# Antibody mutations at a charged site on 2-keto-4-pentenoate hydratase

This site on *Bradyrhizobium* 2-keto-4-pentenoate hydratase mixes aspartates, a glutamate and arginines with a few nonpolar side chains, spread across helices, strands and loops. A binder that covers it displaces water from charged groups and must compensate with suitable partners. The binder here is an antibody Fv, with heavy and light chains each numbered sequentially. All structures and outcomes below are model predictions, unverified by experiment.

Target sequence: MCHISACRHLCLRQCSPIPEVEYQARLGADLPPRAEPYTVQEVGDAVASLHPGIELAECRFVHDAAFPPMPAILADGAGSGSIVLGEAIADWRSRDIANQDVVLNCNGALRRRGSAAEAIDHPLVPLTWLANELSRTGIGLRAGQTVSTGTLTGMLRPKAGETYVADFGPLGNVSATYA

Starting design: VH: QVQLVQSGAEVKKPGSSVKVSCKASGYIFKLHALHWVRQAPGQGLEWIGYIIAAFGTTEYNQKFKDKATITADESTNTAYMELSSLRSEDTAVYYCARLDDGGRYWGQGTLVTVSS VL: DIQMTQSPSTLSASVGDRVTITCSASSSNNYIHWYQQKPGKAPKLLIYTVSNLASGVPARFSGSGSGTEFTLTISSLQPDDFATYYCHQSYKLPLTFGQGTKVEVK

This is the structural model for those sequences.
């Protein structure tokens, strides 16, 4: 099922994509390269919608110098895997995103938990960092892109037949089933 | 480390107003909701509302919507709650809180006493 | 609004006792938290999201439950544990608390 296409020394291993529970940010405005660093407020104003999500991540690029830098991989939205998006969080700017405890259940049993406050502080923090990293490279972020903001629950290895439900409480939920 | 330090106790007459402050440190103040909770003498806890300073957004318990006004000053990392038209039943300890993981960070409380 | 109902309202216990406090939510959710409060002090988080022990909280505290019924258990009561305990739901606005359970010396 899973091929670690980004890691040549791991290409002989079969693995399921790693489920990463995270907030996904859809941009509604461009964040082009510029001299002044973007503020978290400016980046937040560019986000059209925020979503619960599970990223089904392939093997990471970062441990091999021949592969692209991590910021470019994160900006690719569709890079090394697929994304299961929950519905947009209603009125996300008025919701207490950072403190929301997120519970990852596997076949109805608790497997992981986390929160933005613990892992990333707030989804806008890594997104702002990314906007500024990409600004230095001359690439920038564009309206319509969907950006992963970092796993809330760490990494785990799924097995065939498992159904994962990421419960974001009142913010929504999202699920993925491994075949 | 995260700290929430509130202004001191207040004694007020009925009909007046009071503004309680909560100065935050140790985190990115404007991105995290800052909640207000009250506890009348001998009573339980009641949630009043919160503010997210970065977007200027507030949420209120309907019970307190005409009583409390929550604001914030990002330049000083300080949240405020103003209580208007004070009555004796507004006598309580008022807490500010950041409710990460179900309320890990609380201010020390501010006693507001309303008496003639 | 989600009503949180605690039982009992007051509980007399001795050091070493196993103490169980229950909390019923008027609608199902798994975002139930437990606080301890001593006179003149702010509430202190013990358990979050039903069963997760907060940092620095002694292991004698535990939480359990699902759906609408939840419990806080103190396996062996210590002198420091005489206090009032509140359950709290963070699932739906307005945020609500149980009415409290006072654990006092027998």
């Amino acid at each position: 099922m899973c091929h670690i296409s980004a890691c040549r020394h791991l290409c002989l291993r079969q693995c399921s994509p790693i489920p990463e529970v995270e907030y996904q940010a859809r941009l509604g405005a461009d964040l082009p390269p510029r001299a002044e660093p973007y503020t978290v407020q400016e980046v937040g104003d560019a986000v059209a919608s925020l979503h619960p999500g599970i990223e089904l991540a392939e093997c990471r690029f970062v441990h091999d110098a021949a592969f692209p830098p991590m910021p470019a991989i994160l900006a690719d939205g569709a890079g090394s895997g697929s994304i299961v998006l929950g519905e947009a969080i209603a009125d996300w700017r008025s919701r207490d995103i950072a403190n929301q405890d997120v519970v990852l259940n596997c076949n109805g049993a608790l497997r992981r938990r986390g929160s933005a406050a613990e892992a990333i502080d707030h989804p806008l923090v890594p997104l702002t960092w990314l906007a500024n990293e990409l600004s230095r490279t001359g690439i920038g972020l564009r309206a319509g892109q969907t950006v992963s903001t970092g796993t809330l629950t760490g990494m785990l290895r799924p097995k065939a037949g498992e159904t994962y439900v990421a419960d974001f409480g009142p913010l929504g939920n999202v699920s993925a089933t491994y075949a | 480390q995260v700290q929430l330090v509130q202004s001191g106790a207040e004694v007020k007459k009925p009909g007046s107003s009071v503004k309680v402050s909560c100065k935050a440190s140790g985190y990115i103040f404007k991105l995290h909701a800052l909640h207000w909770v009250r506890q009348a003498p001998g009573q339980g806890l009641e949630w009043i509302g919160y503010i997210i300073a970065a977007f200027g957004t507030t949420e209120y318990n309907q019970k307190f919507k005409d009583k409390a006004t929550i604001t914030a000053d990002e330049s000083t990392n300080t949240a405020y709650m103003e209580l208007s038209s004070l009555r004796s039943e507004d006598t309580a300890v008022y807490y500010c809180a950041r409710l990460d993981d179900g309320g890990r960070y609380w201010g020390q409380g501010t006693l507001v006493t309303v008496s003639s | 609004d989600i009503q949180m109902t605690q039982s009992p309202s007051t509980l007399s216990a001795s050091v070493g006792d196993r103490v169980t406090i229950t909390c019923s939510a008027s609608s199902s959710n798994n975002y139930i938290h437990w606080y301890q409060q001593k006179p003149g002090k702010a509430p202190k988080l013990l358990i979050y999201t039903v069963s997760n022990l907060a940092s620095g909280v002694p292991a004698r505290f535990s939480g359990s439950g699902s759906g609408t019924e939840f419990t806080l258990t103190i396996s062996s009561l210590q002198p420091d544990d005489f206090a009032t305990y509140y359950c709290h739901q963070s699932y739906k606005l307005p945020l609500t608390f149980g009415q409290g359970t006072k654990v006092e010396v027998k």

## Heavy Thr57→Tyr

Under heavy Thr57→Tyr, the interface is predicted to become much weaker than in the starting design. In CDR-H2, Thr57 hydrogen-bonds to the backbone of target Arg93 and rests against Arg93 and Ser94. Tyrosine keeps a hydroxyl but holds it much farther out, probably too far for that bond. The candidate has no reliable pose to check, and Thr57 stays.

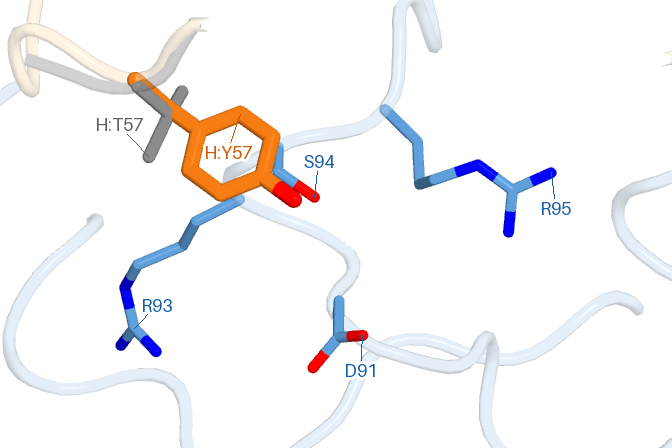
Heavy Thr57→Tyr on the earlier pose near target Arg93 and Ser94, with the old side chain gray, the new one orange and target residues blue. In every panel, a dashed line is a polar contact in that particular model; the text counts only contacts that most of the models share.

## Heavy Thr57→Leu

In our computational screen, heavy Thr57→Leu is predicted to weaken binding sharply. Leucine has no hydroxyl to offer target Arg93, and the model cannot place this candidate either. Both replacements suggest that the position needs a short polar side chain.

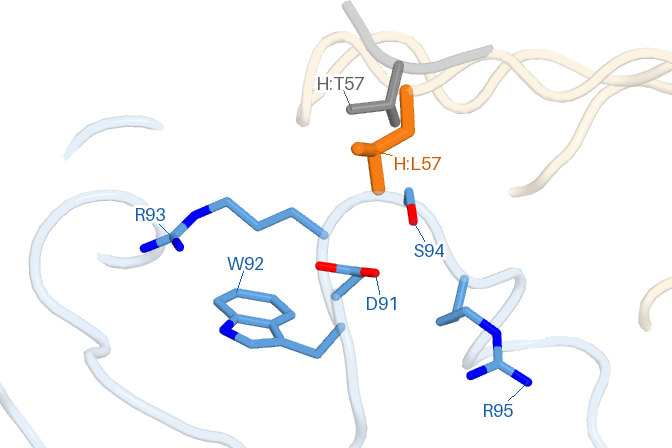
Heavy Thr57→Leu on the earlier pose, beside target Trp92, Arg93 and Ser94.

## Heavy Lys30→Phe + Tyr50→Asp + Glu59→Phe + Arg104→Glu

For the binder carrying these four mutations, predicted association is strongly disfavored relative to the best design so far. Heavy Tyr50 hydrogen-bonds to the backbone of target Ser94, a reach aspartate probably lacks. Heavy Lys30 only grazes target Val40 and Gln41, heavy Glu59 grazes Ser94, and heavy Arg104 has no lasting contact. With no dependable pose, the loss cannot be assigned to one mutation. All four are dropped.

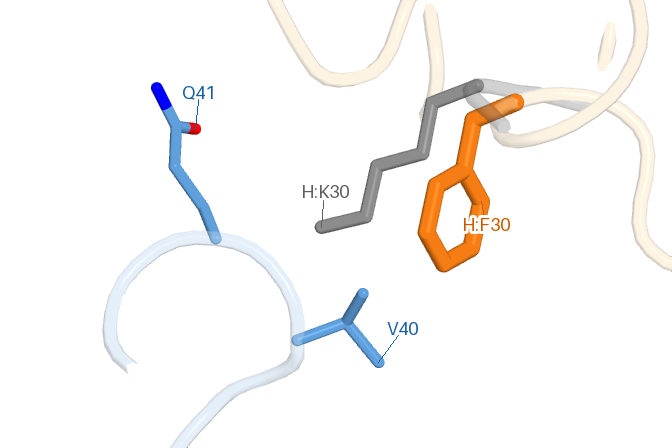
Heavy Lys30→Phe near target Val40 and Gln41.

## Heavy Phe55→Tyr

With heavy Phe55→Tyr, the modelled binder appears to bind far less tightly. Phe55 lies against target Gly44, Trp92, Arg93 and Leu124, a largely nonpolar patch formed by helices. The added hydroxyl may crowd it or be buried without a partner, though no clear pose emerges to say which.

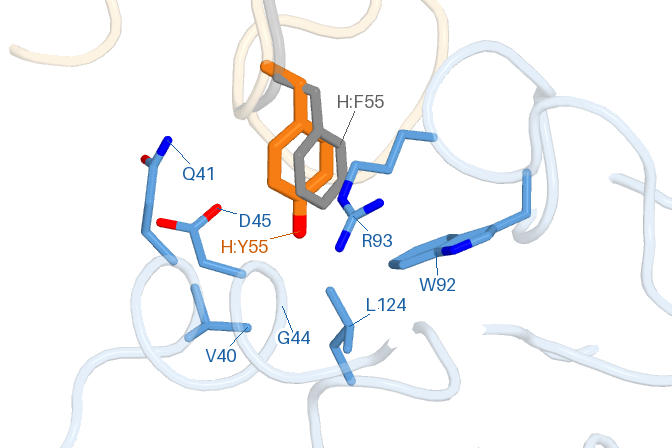
Heavy Phe55→Tyr on the earlier pose, among target Gly44, Trp92, Arg93 and Leu124.

## Heavy Lys30→Leu + Ile52→Met + Phe55→Leu + Thr57→Leu

Following these mutations, the binder is expected to bind much more weakly, and its placement is uncertain. The set alters heavy Ile52, which sits against target Ser94 and Arg95, along with the Phe55 ring and the peripheral Lys30. It also includes Thr57→Leu, which is damaging alone, so it says little about the other three. None is kept.

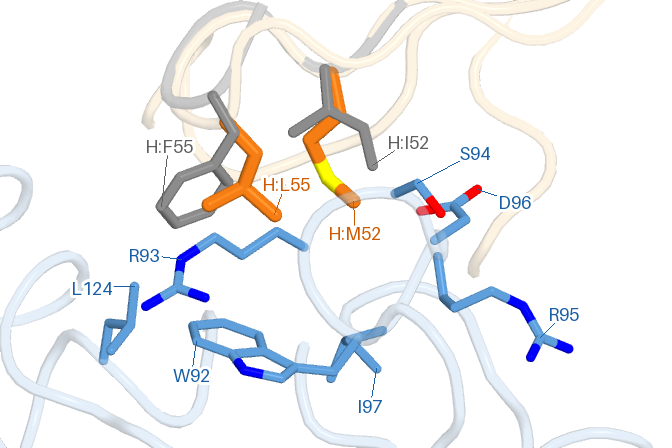
Heavy Phe55→Leu + Ile52→Met on the earlier pose, near target Trp92, Arg93, Ser94 and Arg95.

## Heavy Phe55→Val

Under heavy Phe55→Val, the computed interface becomes far weaker. Valine is nonpolar but probably too short to span target Gly44, Trp92 and Leu124, and the model finds no convincing pose. Taken with the tyrosine result, this suggests that the patch selects for both size and a nonpolar tip.

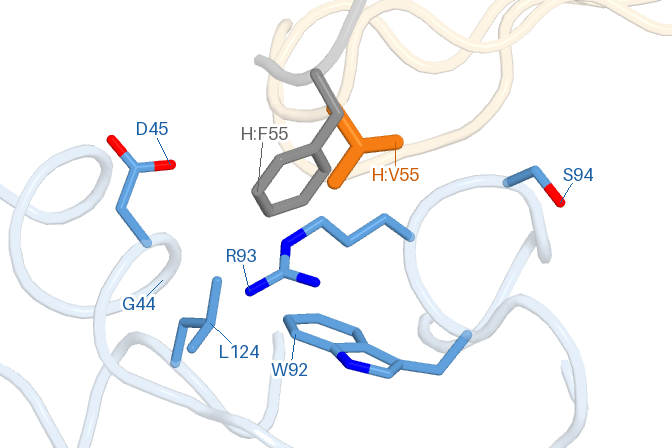
Heavy Phe55→Val on the earlier pose, facing target Gly44, Trp92 and Leu124.

## Heavy His35→Asp

Our screen predicts that heavy His35→Asp greatly weakens binding. His35, in CDR-H1, hydrogen-bonds to Asp96 in a target loop. Aspartate would set one negative charge against another, a plausible reason why this candidate has no settled pose. The starting design remains the best so far.

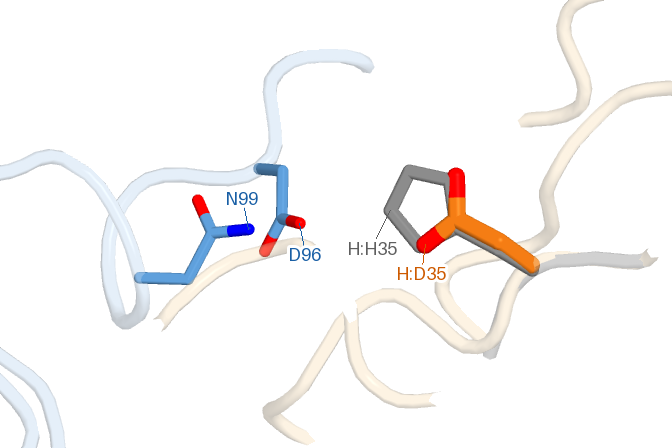
Heavy His35→Asp on the earlier pose, near target Asp96 and Asn99.

## Heavy His35→Arg

For the binder carrying heavy His35→Arg, predicted association is favored over the starting design. The hydrogen bond to target Asp96 becomes a salt bridge. Elsewhere, heavy Asp101 gains a backbone-to-backbone hydrogen bond with target Asn99, while light Tyr31 loses its packing against target Asp167. Charge pairing probably explains the opposite effects of arginine and aspartate here. This candidate becomes the best design so far.

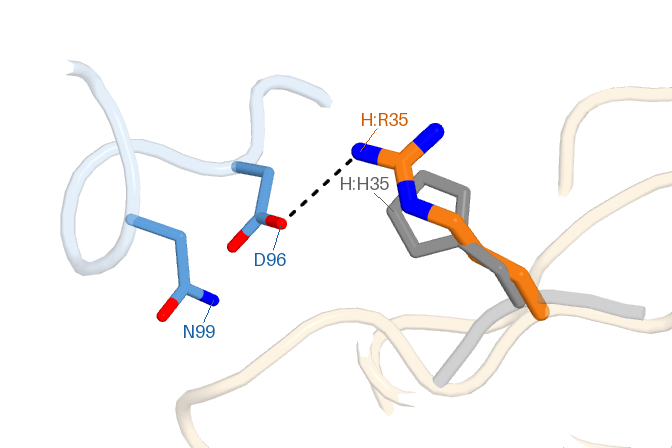
Heavy His35→Arg near target Asp96 and Asn99.

## Heavy Ala33→Ser

With heavy Ala33→Ser, the binder appears in the model to bind much less tightly than the best design so far. Ala33 nestles against target Asp96 and hydrogen-bonds to it through its own backbone. Serine still touches and bonds to Asp96, and heavy His32 gains packing on target Asp121. However, heavy His32 and Arg98 both lose hydrogen bonds to target Asn99, and heavy Ile52 loses contact with target Ser94. The extra hydroxyl may disturb a closely fitted network, so Ala33 stays.

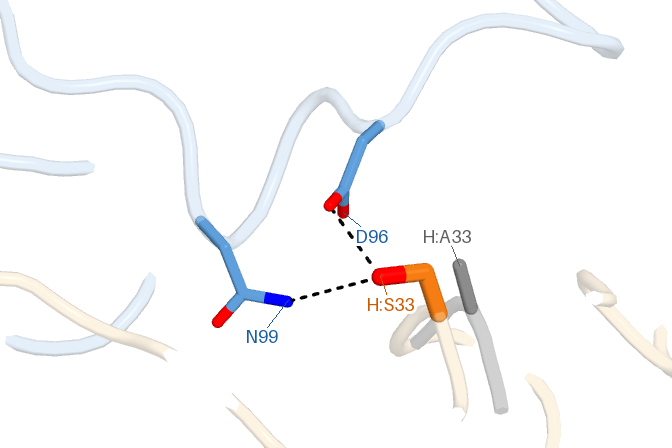
Heavy Ala33→Ser beside target Asp96 and Asn99.

## Heavy Asp101→Ser

Following heavy Asp101→Ser, the binder is predicted to bind more strongly. This CDR-H3 aspartate bonds to the backbone of target Asn99 and Asp101, but its charge lies close to that of the target's Asp101. Serine trades those bonds for hydrogen bonds to the side chains of target Asp101 and Arg113. Relief of repulsion likely outweighs the lost bonds, and Ser101 joins Arg35 in the best design so far.

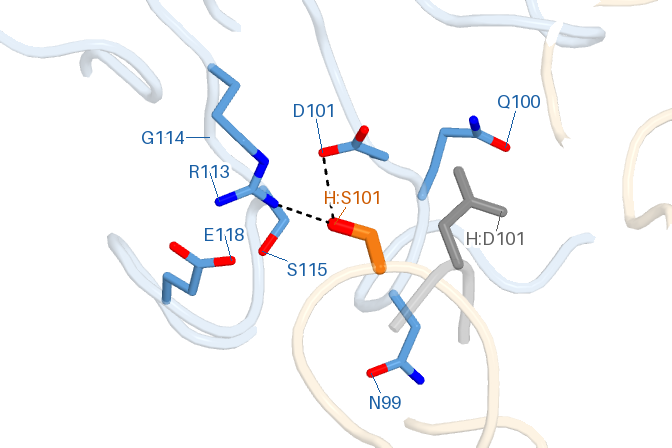
Heavy Asp101→Ser among target Asn99, Asp101, Arg113 and Glu118.

## Heavy Phe55→Leu + Thr57→Leu + Ser101→Gln + light Ile32→Leu

Under this combination, the interface is predicted to become much weaker, with no trustworthy pose. Longer glutamine may not reproduce the bonds from heavy Ser101 to target Asp101 and Arg113, while light Ile32 has no stable target contact to lose. The heavy Phe55 ring and Thr57 hydroxyl also disappear, and the latter change could explain the result alone. The set is dropped.

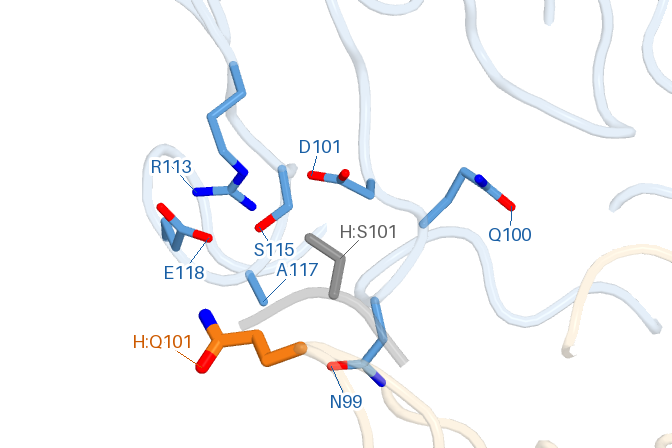
Heavy Ser101→Gln on the earlier pose, near target Asp101, Arg113 and Glu118.

## Heavy Ala54→Leu + Asp100→Ser + Gly102→Ser + light Asn52→Ser

In our screen, this set is predicted to strengthen binding. Heavy Leu54 keeps alanine's backbone hydrogen bond to target Gln41 and adds packing against it. Heavy Ser100 settles against target Asn99, which the aspartate only brushed. Where glycine made glancing contact, heavy Ser102 packs against target Glu118 and bonds to it through its own backbone. Light position 52 stays marginal to target Arg113.

Heavy Arg104 also gains a salt bridge with target Asp101, and heavy His32 gains packing on Asp121. Heavy Ile28, Leu31 and Phe55 lose contact with target Asp121, Val40 and Leu124, respectively. A less acidic CDR-H3 plausibly helps, but no mutation is isolated. All four are carried forward.

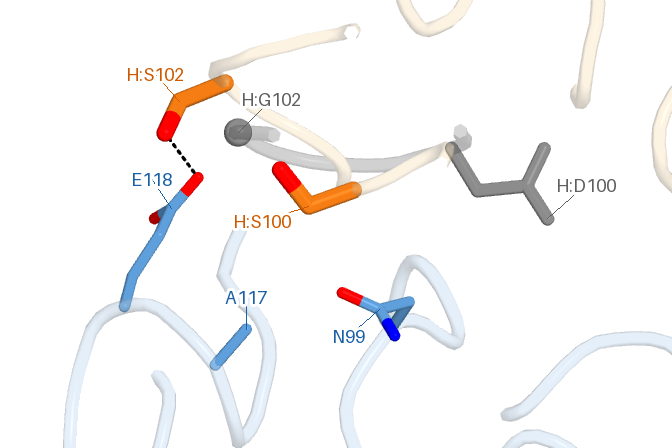
Heavy Asp100→Ser + Gly102→Ser near target Asn99 and Glu118, with the old binder laid onto the new pose.

## Heavy Leu31→Arg

For the binder carrying heavy Leu31→Arg, computed association is disfavored relative to the best design so far. Arginine keeps leucine's contact with target His122, reaches Val125 and forms a salt bridge with Asp121. Heavy Leu54, Phe55 and Ser101 also gain contacts. Yet heavy His32 loses packing on target Asp121, and heavy Ser101 and light Tyr48 lose hydrogen bonds to target Arg113. Those losses may outweigh the gains, though the contacts do not settle it. Leu31 stays.

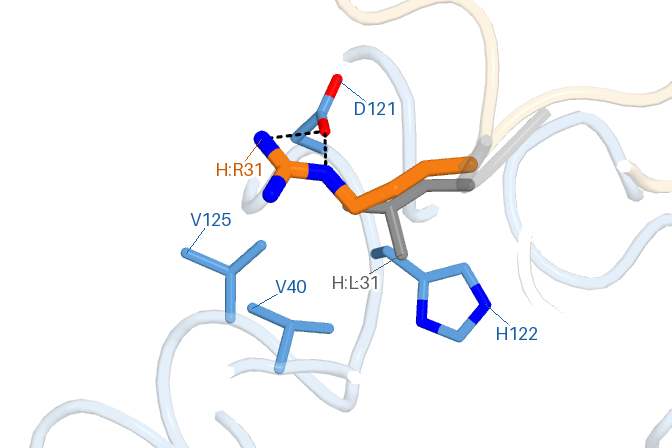
Heavy Leu31→Arg near target Asp121, His122 and Val125.

## Heavy Arg104→His

With heavy Arg104→His, the modelled binder appears to bind about as tightly as before. The salt bridge with target Asp101 disappears, and histidine makes no lasting contact in its place. That bridge therefore seems to contribute little. The best design so far keeps Arg104.

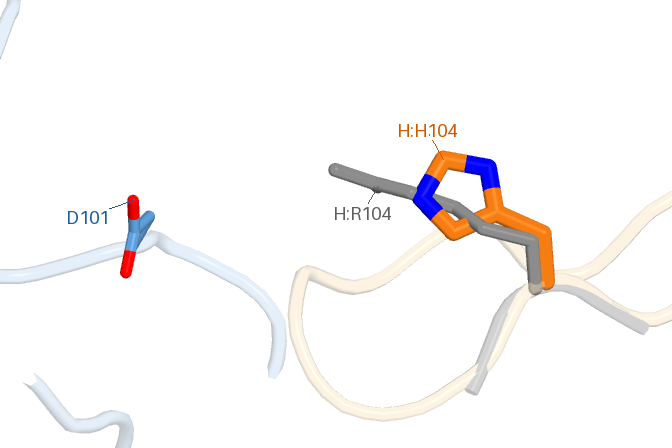
Heavy Arg104→His near target Asp101.

## Final design

The best design overall carries heavy His35→Arg + Ala54→Leu + Asp100→Ser + Asp101→Ser + Gly102→Ser + light Asn52→Ser. It is predicted to bind far better than the start, with a confidently modelled interface.

Final sequence: VH: QVQLVQSGAEVKKPGSSVKVSCKASGYIFKLHALRWVRQAPGQGLEWIGYIIALFGTTEYNQKFKDKATITADESTNTAYMELSSLRSEDTAVYYCARLSSSGRYWGQGTLVTVSS VL: DIQMTQSPSTLSASVGDRVTITCSASSSNNYIHWYQQKPGKAPKLLIYTVSSLASGVPARFSGSGSGTEFTLTISSLQPDDFATYYCHQSYKLPLTFGQGTKVEVK

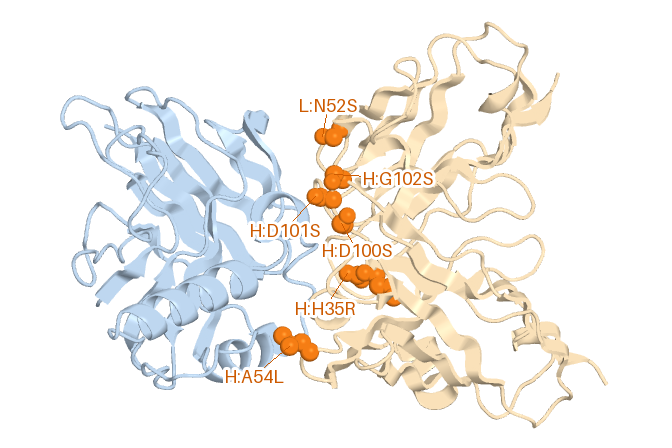
The whole final complex, with the target pale blue, the binder pale orange and side chains that differ from the start as orange spheres.

## What the target wants

The predictions favor a positive partner for target Asp96, supplied by heavy Arg35, with a small alanine at heavy 33. They favor phenylalanine at heavy 55 against target Gly44 and Trp92, and threonine's short hydroxyl at heavy 57 for the Arg93 backbone. Near target Asp101, Arg113 and Glu118, they favor neutral, polar serine at heavy 101. Leu54, Ser100 and Ser102 on the heavy chain and Ser52 on the light are supported only as a group. Light Tyr31, Tyr48, Thr49 and Tyr91 also contact the target, but are untested.

The predictions argue against acids facing target Asp96 or Asp101, bulkier residues at heavy 57, a shorter or hydroxyl-tipped side chain at heavy 55, and serine at heavy 33. Salt bridges need judging in context: arginine helps at heavy 35, hurts at heavy 31 and seems dispensable at heavy 104.